Student: What is the target, and where is its site?

Tutor: It is PhoP, a transcriptional regulator of virulence in Salmonella typhi. The site spans helices and neighbouring loops in its C-terminal region. All structures and binding changes here are computed, not measured in a lab.

Student: The target sequence is: MMRVLVVEDNALLRHHLKVQLQDSGHQVDAAEDAREADYYLNEHLPDIAIVDLGLPDEDGLSLIRRWRSSDVSLPVLVLTAREGWQDKVEVLSSGADDYVTKPFHIEEVMARMQALMRRNSGLASQVINISPFQVDLSRRELSVNEEVIKLTAFEYTIMETLIRNNGKVVSKDSLMLQLYPDAELRESHTIDVLMGRLRKKIQAQYPHDVITTVRGQGYLFELR

The starting minibinder is: SFLEILFYIVKDEFPNLTEAQARELHRRIIENPEFQEIYRNFQEELARLKAAGDEAGIERNLDKFSDQLFDLMERFYDEFMQ

In silico complex, binder last:
């Protein structure tokens, strides 16, 4: 299960993409413009984005370039009406990972999205290195000084999220959505309790506190 | 509520349990007097620390509760699996 950001101003297409992705077992945030896309990107931490270039407020290529210049590395699948070879070169050079030309069958979008998800999860050296910490994204393992720390699925998800956002505050709500996409299970202490467990496991291998609580905002991973 | 979420924490901590086993273990934990005392003390101290604006104390209280909770969960799991 992945969290997908769909950025599409056409209400019918946006709804159709959302339904198809949800039917495939994914969580979906559907933005109708670049402003909403930025909100969901920062607050919900999606795993992949599907971006239409024809947005009402900002050109979709400009949006992708801004994301890449801000070190946002999530896979991006572009939806484009542009058919010229020069336009296709521009899409790929913006930092997009693949594209689909309009008109398209929804099955093509789904297949390309799944291929991007497989490539990201299957990359042999997709390792985040923030010495002495390493996250092996393909094995879902955290290590410190080359020694693996045993984490549960929830604990790993929290650490991956914090390390991917090294030096940036991640809200408790964002972390909860990574663990429990169902809004009915929201409450105030779950992340804090899991964070206490997680800190203890890390401190057994690395006797410094690398997770900072930021008053009223959330948590952040940082090395000193 | 946190008591409801605790079921999912139990499943995450002990992934080998069936749904029925996880539900029964969860029930034993939340109905246990030792757990109820730990949780009550946590909530009372949290309310006091929030009223005092003691952010460092809030963090210590959460860490203490987390330690107590997971130690208790492990004991119950070990007994349950005997």
């Amino acid at each position: 299960m992945m969290r997908v950001l769909v950025v599409e101003d056409n209400a019918l297409l946006r709804h159709h993409l959302k339904v198809q992705l949800q039917d495939s077992g994914h969580q979906v945030d559907a933005a109708e413009d670049a402003r909403e896309a930025d909100y969901y990107l920062n607050e919900h931490l999606p795993d992949i984005a599907i971006v239409d270039l024809g947005l009402p407020d900002e050109d979709g290529l400009s949006l992708i370039r801004r994301w890449r210049s801000s070190d946002v590395s999530l896979p991006v699948l572009v939806l484009t009406a542009r058919e010229g070879w020069q336009d296709k070169v521009e899409v790929l050079s913006s930092g997009a990972d693949d594209y689909v030309t309009k008109p398209f069958h929804i099955e093509e979008v789904m297949a390309r999205m799944q291929a991007l998800m497989r490539r990201n999860s299957g990359l042999a050296s997709q390792v985040i290195n923030i010495s002495p910490f390493q996250v092996d994204l393909s094995r879902r393992e955290l290590s410190v000084n080359e020694e693996v720390i045993k984490l549960t699925a929830f604990e790993y998800t929290i650490m991956e999220t914090l390390i991917r956002n090294n030096g940036k505050v991640v809200s408790k709500d964002s972390l909860m959505l990574q663990l429990y996409p169902d809004a009915e299970l929201r409450e105030s202490h779950t992340i804090d309790v899991l964070m206490g467990r997680l800190r203890k496991k890390i401190q057994a291998q690395y006797p410094h506190d690398v997770i900072t609580t930021v008053r009223g905002q959330g948590y952040l991973f940082e090395l000193r | 509520s946190f008591l409801e979420i605790l079921f999912y924490i139990v499943k995450d901590e002990f992934p080998n349990l069936t749904e029925a086993q996880a539900r029964e273990l969860h029930r034993r934990i939340i109905e246990n007097p030792e757990f109820q005392e730990i949780y009550r003390n946590f909530q009372e101290e949290l309310a006091r620390l929030k009223a005092a604006g003691d952010e460092a104390g809030i963090e210590r209280n959460l860490d203490k509760f987390s330690d107590q909770l997971f130690d208790l969960m492990e004991r119950f799991y070990d007994e349950f699996m005997q």

Positions up to 82 are the binder's unless marked otherwise, and higher ones are PhoP's. Binder D12 hydrogen-bonds to target T152 and the backbone of A153 and F154. Does the D12→L mutant retain less affinity than the start?

Tutor: Yes, far less is predicted, and no reliable pose emerges. Aspartate probably caps the beginning of a target helix, which leucine cannot do. The start remains our baseline, which changes only when a mutant beats it.

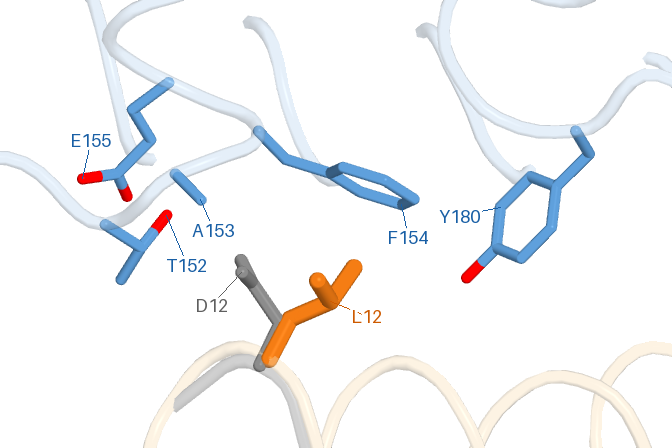
D12→L near target T152, A153 and F154, with the old side chain gray, the new one orange and target residues blue. Dashes in these pictures mark polar contacts in a single prediction; only those that persist from model to model count as bonds in the text.

Student: Y8 rests against F154, Y180 and L185. Should Y8→E keep, gain or lose binding?

Tutor: It is likely to keep it. Glutamate still touches F154 and Y180, so the ring seems dispensable.

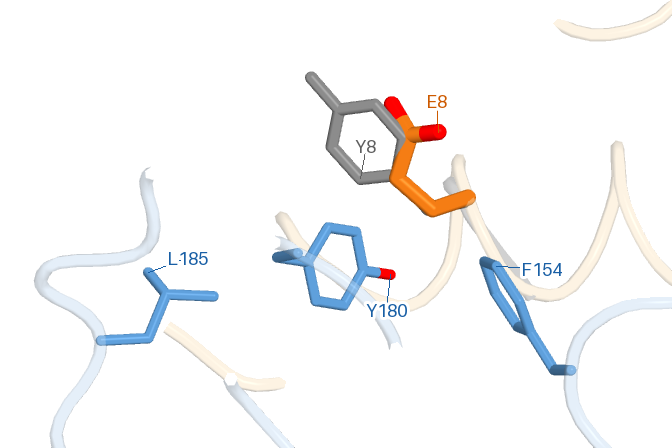
Y8→E beside target F154, Y180 and L185.

Student: Does D12→M, replacing that partner of T152, reduce binding?

Tutor: Yes, predicted binding drops sharply, leaving the pose uncertain. A flexible hydrophobic chain apparently cannot replace the carboxylate's hydrogen bonds either.

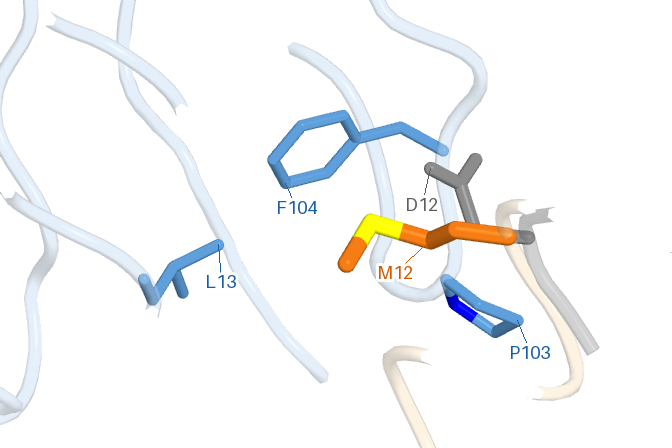
D12→M, with the old binder laid onto the new pose, near target L13, P103 and F104.

Student: S1 grazes E187, and D63 grazes G196. Would S1→N with D63→T hurt how the binder sticks?

Tutor: No, likely no real effect. N1 hydrogen-bonds to the R186 backbone, while T63 has no lasting contact. A bond from a mobile chain end may be worth little.

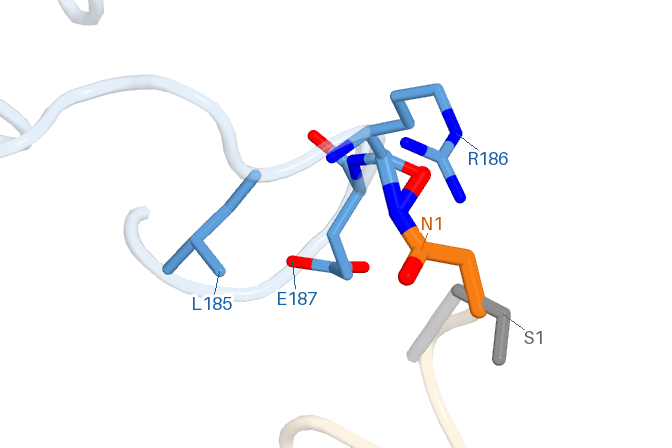
S1→N near target L185, R186 and E187.

Student: S66 hydrogen-bonds to the backbone of V193 and R197, and F70 lies against R197. Does S66→L with F70→Y leave less affinity?

Tutor: Yes, much less is expected, with no dependable pose. Leucine may crowd a close approach between helices, but neither substitution is tested alone.

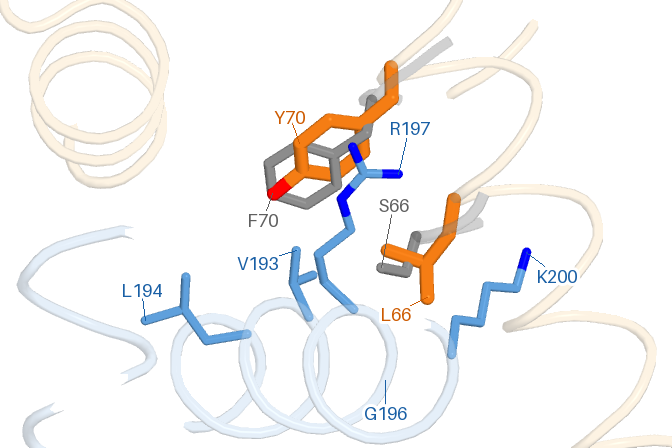
S66→L and F70→Y around target V193, G196 and R197.

Student: E59 forms a salt bridge with R199 but sits near the like-charged D209. Is E59→D expected to keep, gain or lose binding?

Tutor: Likely to keep it. D59 pairs with R215 instead, perhaps an even trade between arginines.

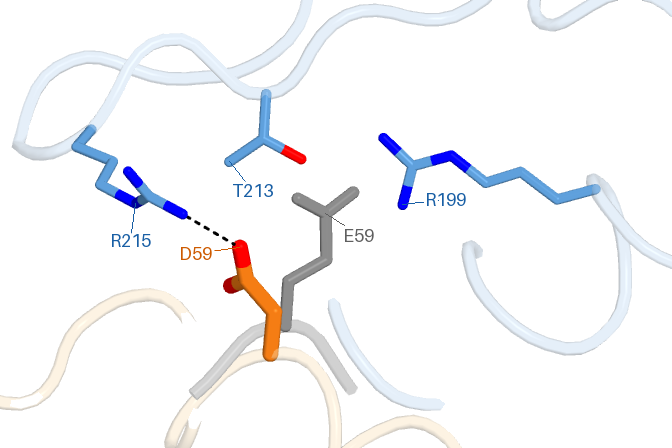
E59→D near target R199, T213 and R215.

Student: Does S1→H with E59→L, replacing the residues by E187 and R199, reduce binding?

Tutor: No, predicted binding holds. H1 hydrogen-bonds to the E187 backbone and L59 leans on T213, suggesting that the salt bridge is optional.

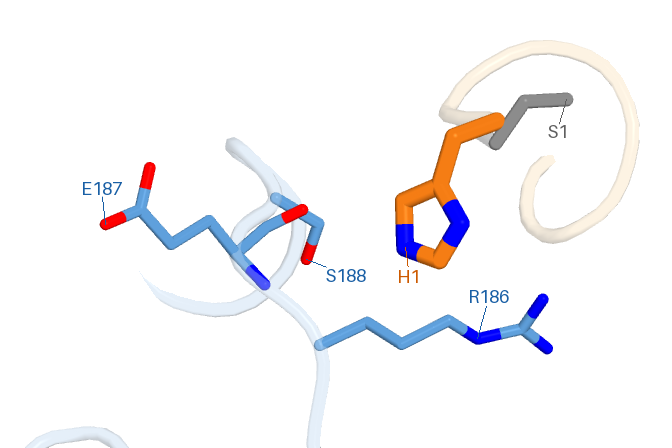
S1→H beside target R186, E187 and S188.

Student: I5 nestles against Y180, L185 and T190. Would I5→E hurt?

Tutor: No, it should help, actually. E5 hydrogen-bonds to Y180, and this hydroxyl-bearing patch probably suits an acceptor better than a hydrocarbon. This mutant becomes the baseline.

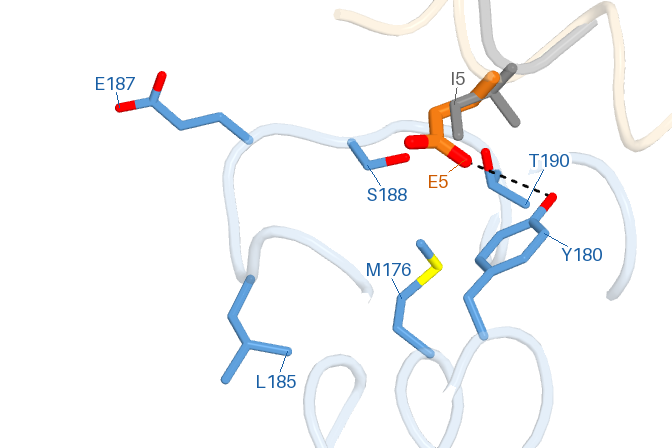
I5→E among target Y180, L185, S188 and T190.

Student: E59 now pairs with R199 and hydrogen-bonds to T213. Does the E59→Y mutant retain less affinity than the baseline?

Tutor: No, about the same is predicted. The ring lies against T213, possibly offsetting the lost polar contacts.

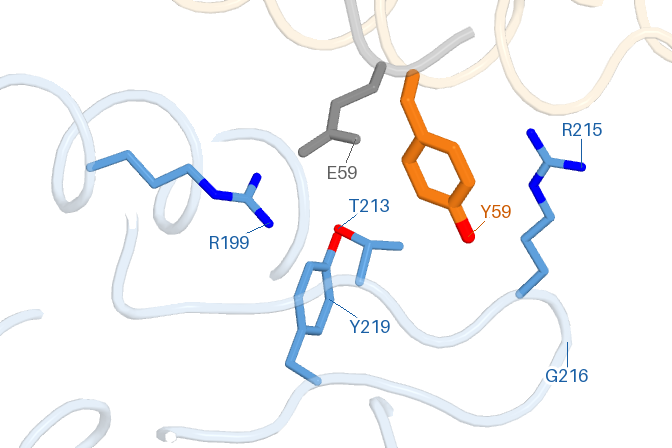
E59→Y near target R199, T213 and Y219.

Student: E55 touches R215 and forms a salt bridge with it. Should E55→D keep, gain or lose binding?

Tutor: It is likely to gain slightly, and it joins the baseline. The shorter D55 hardly reaches R215, so the contacts don't explain the gain.

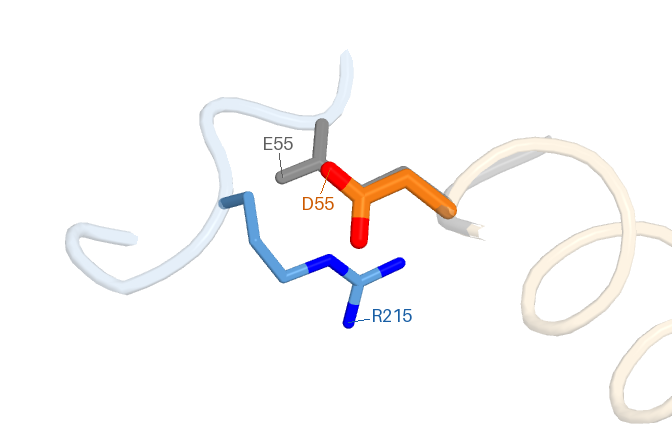
E55→D beside target R215.

Student: S1 brushes R186, and Y8 contacts F154 and Y180. Does S1→Q with Y8→M reduce binding?

Tutor: No, modelled binding holds. Q1 hydrogen-bonds to R186, and methionine keeps both aromatic neighbours, apparently standing in for tyrosine.

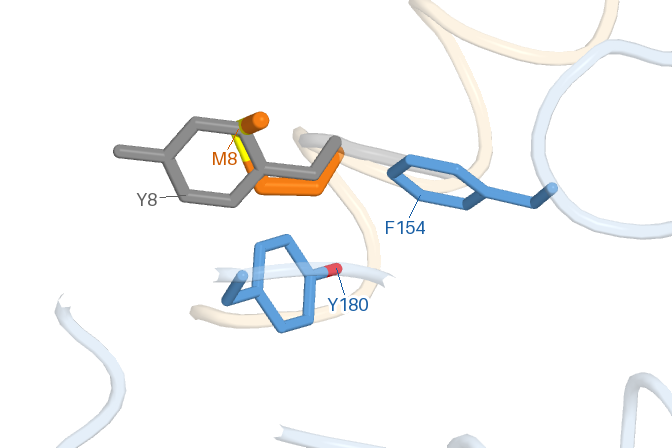
Y8→M against target F154 and Y180.

Student: A20 makes no lasting target contact, and L62 touches D192. Would A20→S with L62→I hurt?

Tutor: No, likely no real effect. S20 stays out of contact and I62 still meets D192, as seems reasonable for a side chain of equal size.

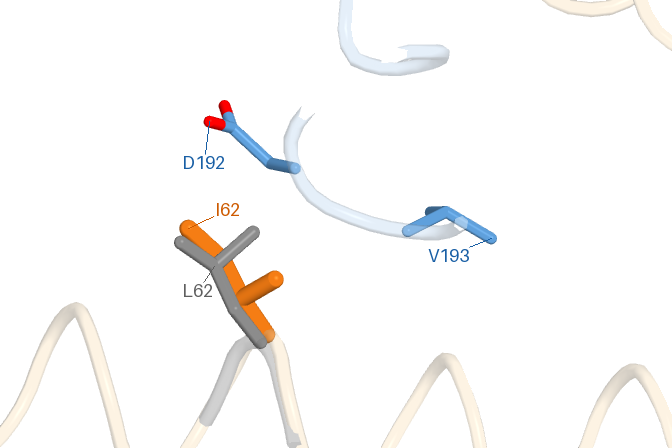
L62→I near target D192 and V193.

Student: F2 sits against H189, T190 and V193, while E5 now hydrogen-bonds to S188 and T190. Does F2→Y with E5→D leave less affinity?

Tutor: Yes, far less is predicted. D5 keeps the S188 bond and pairs with R186, but both new residues lose T190. The added hydroxyl, the shorter acid or both could be responsible.

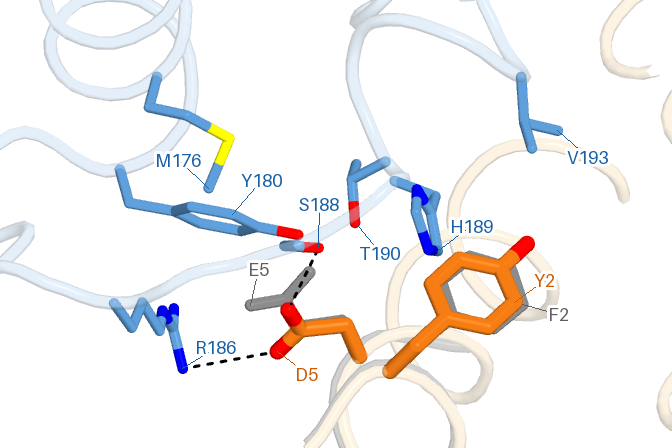
F2→Y and E5→D around target R186, S188, H189, T190 and V193.

Student: Should F2→S alone, removing the ring from H189, T190 and V193, keep, gain or lose binding?

Tutor: It is likely to lose a great deal. Serine makes no stable contact, and Y8 also loses F154. The ring probably anchors this end of the binder's first helix.

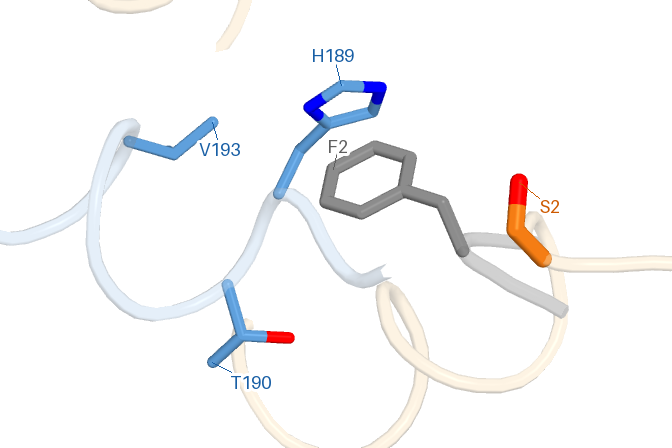
F2→S near target H189, T190 and V193.

Student: E59 engages R199 and T213, and L62 touches D192. Does E59→D with L62→F reduce binding?

Tutor: No, it increases predicted binding, and both substitutions enter the baseline. F62 spreads across H189, D192 and V193, D59 hydrogen-bonds to T213, and binder D63 picks up R199. The ring's broader coverage is a plausible cause, since E59→D alone is neutral on the starting design, but this pair doesn't isolate it.

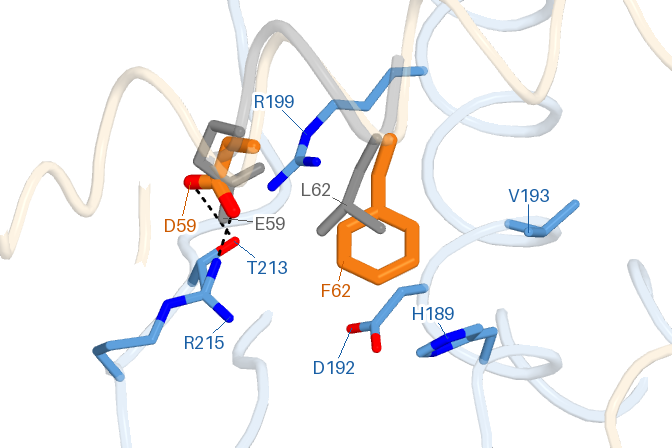
E59→D and L62→F near target H189, D192, V193, R199 and T213.

Student: Would D59→Q, changing that partner of T213, hurt?

Tutor: No, likely no real effect. Glutamine hydrogen-bonds to R199 and T213, so a charge seems unnecessary here.

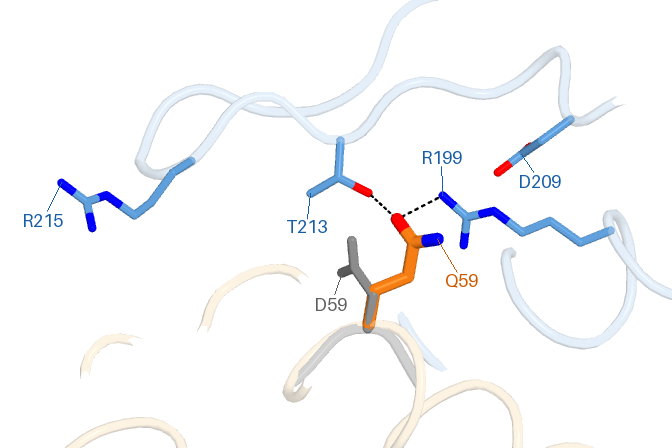
D59→Q beside target R199 and T213.

Student: F62 covers H189, D192 and V193. Does the F62→N mutant retain less affinity?

Tutor: Yes, it is predicted to retain less. Asparagine only skims D192, and binder F42 loses H189. This supports the idea that nonpolar bulk matters here.

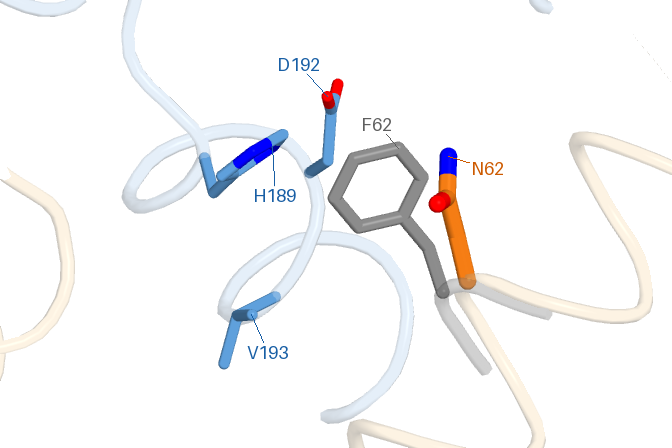
F62→N near target H189, D192 and V193.

Student: Y8 contacts F154 and Y180, and D67 forms a salt bridge with K200. Should Y8→F with D67→N keep, gain or lose binding?

Tutor: Likely to keep it. F8 retains both neighbours, while N67 only brushes G196 and K200. Neither the hydroxyl nor that salt bridge appears essential.

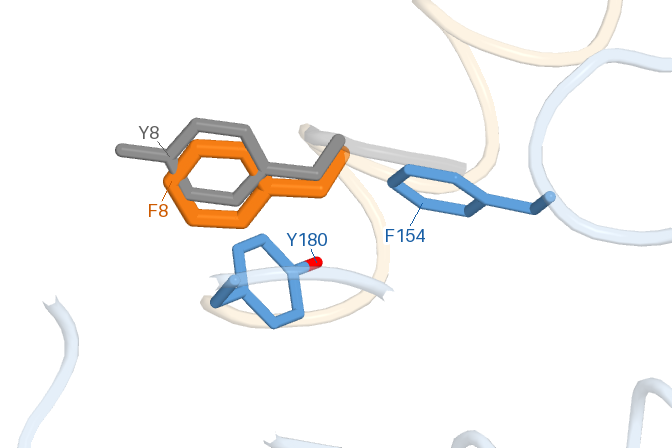
Y8→F against target F154 and Y180.

Student: Which design ranks best overall?

Tutor: The one carrying I5→E, E55→D, E59→D and L62→F, predicted to bind far better than the start. Its sequence is: SFLEELFYIVKDEFPNLTEAQARELHRRIIENPEFQEIYRNFQEELARLKAAGDDAGIDRNFDKFSDQLFDLMERFYDEFMQ

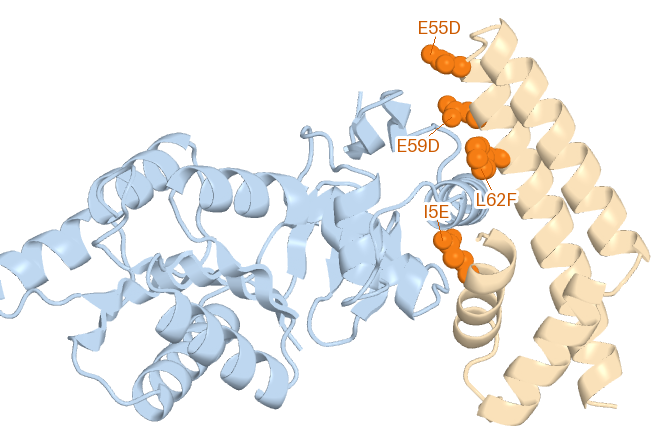
The final complex, with the target pale blue, the binder pale orange and side chains that differ from the start as orange spheres.

Student: What does this target want from a binder?

Tutor: The predictions favor phenylalanines at binder positions 2 and 62, both covering target H189 and V193. They also favor two well-placed acids: D12 bonding to T152 and the adjoining backbone, and E5 reaching S188 and T190. Aspartate at 55 has a slight, unexplained edge. Positions 1, 8 and 59 tolerate varied chemistry, and extra hydrogen bonds from position 1 bring no evident benefit.

They disfavor hydrophobic replacements at 12 and small polar ones at 2 or 62. F2→Y with E5→D is also best avoided, as is S66→L with F70→Y, so the safer choice keeps a small serine against the target helix and F70 against R197.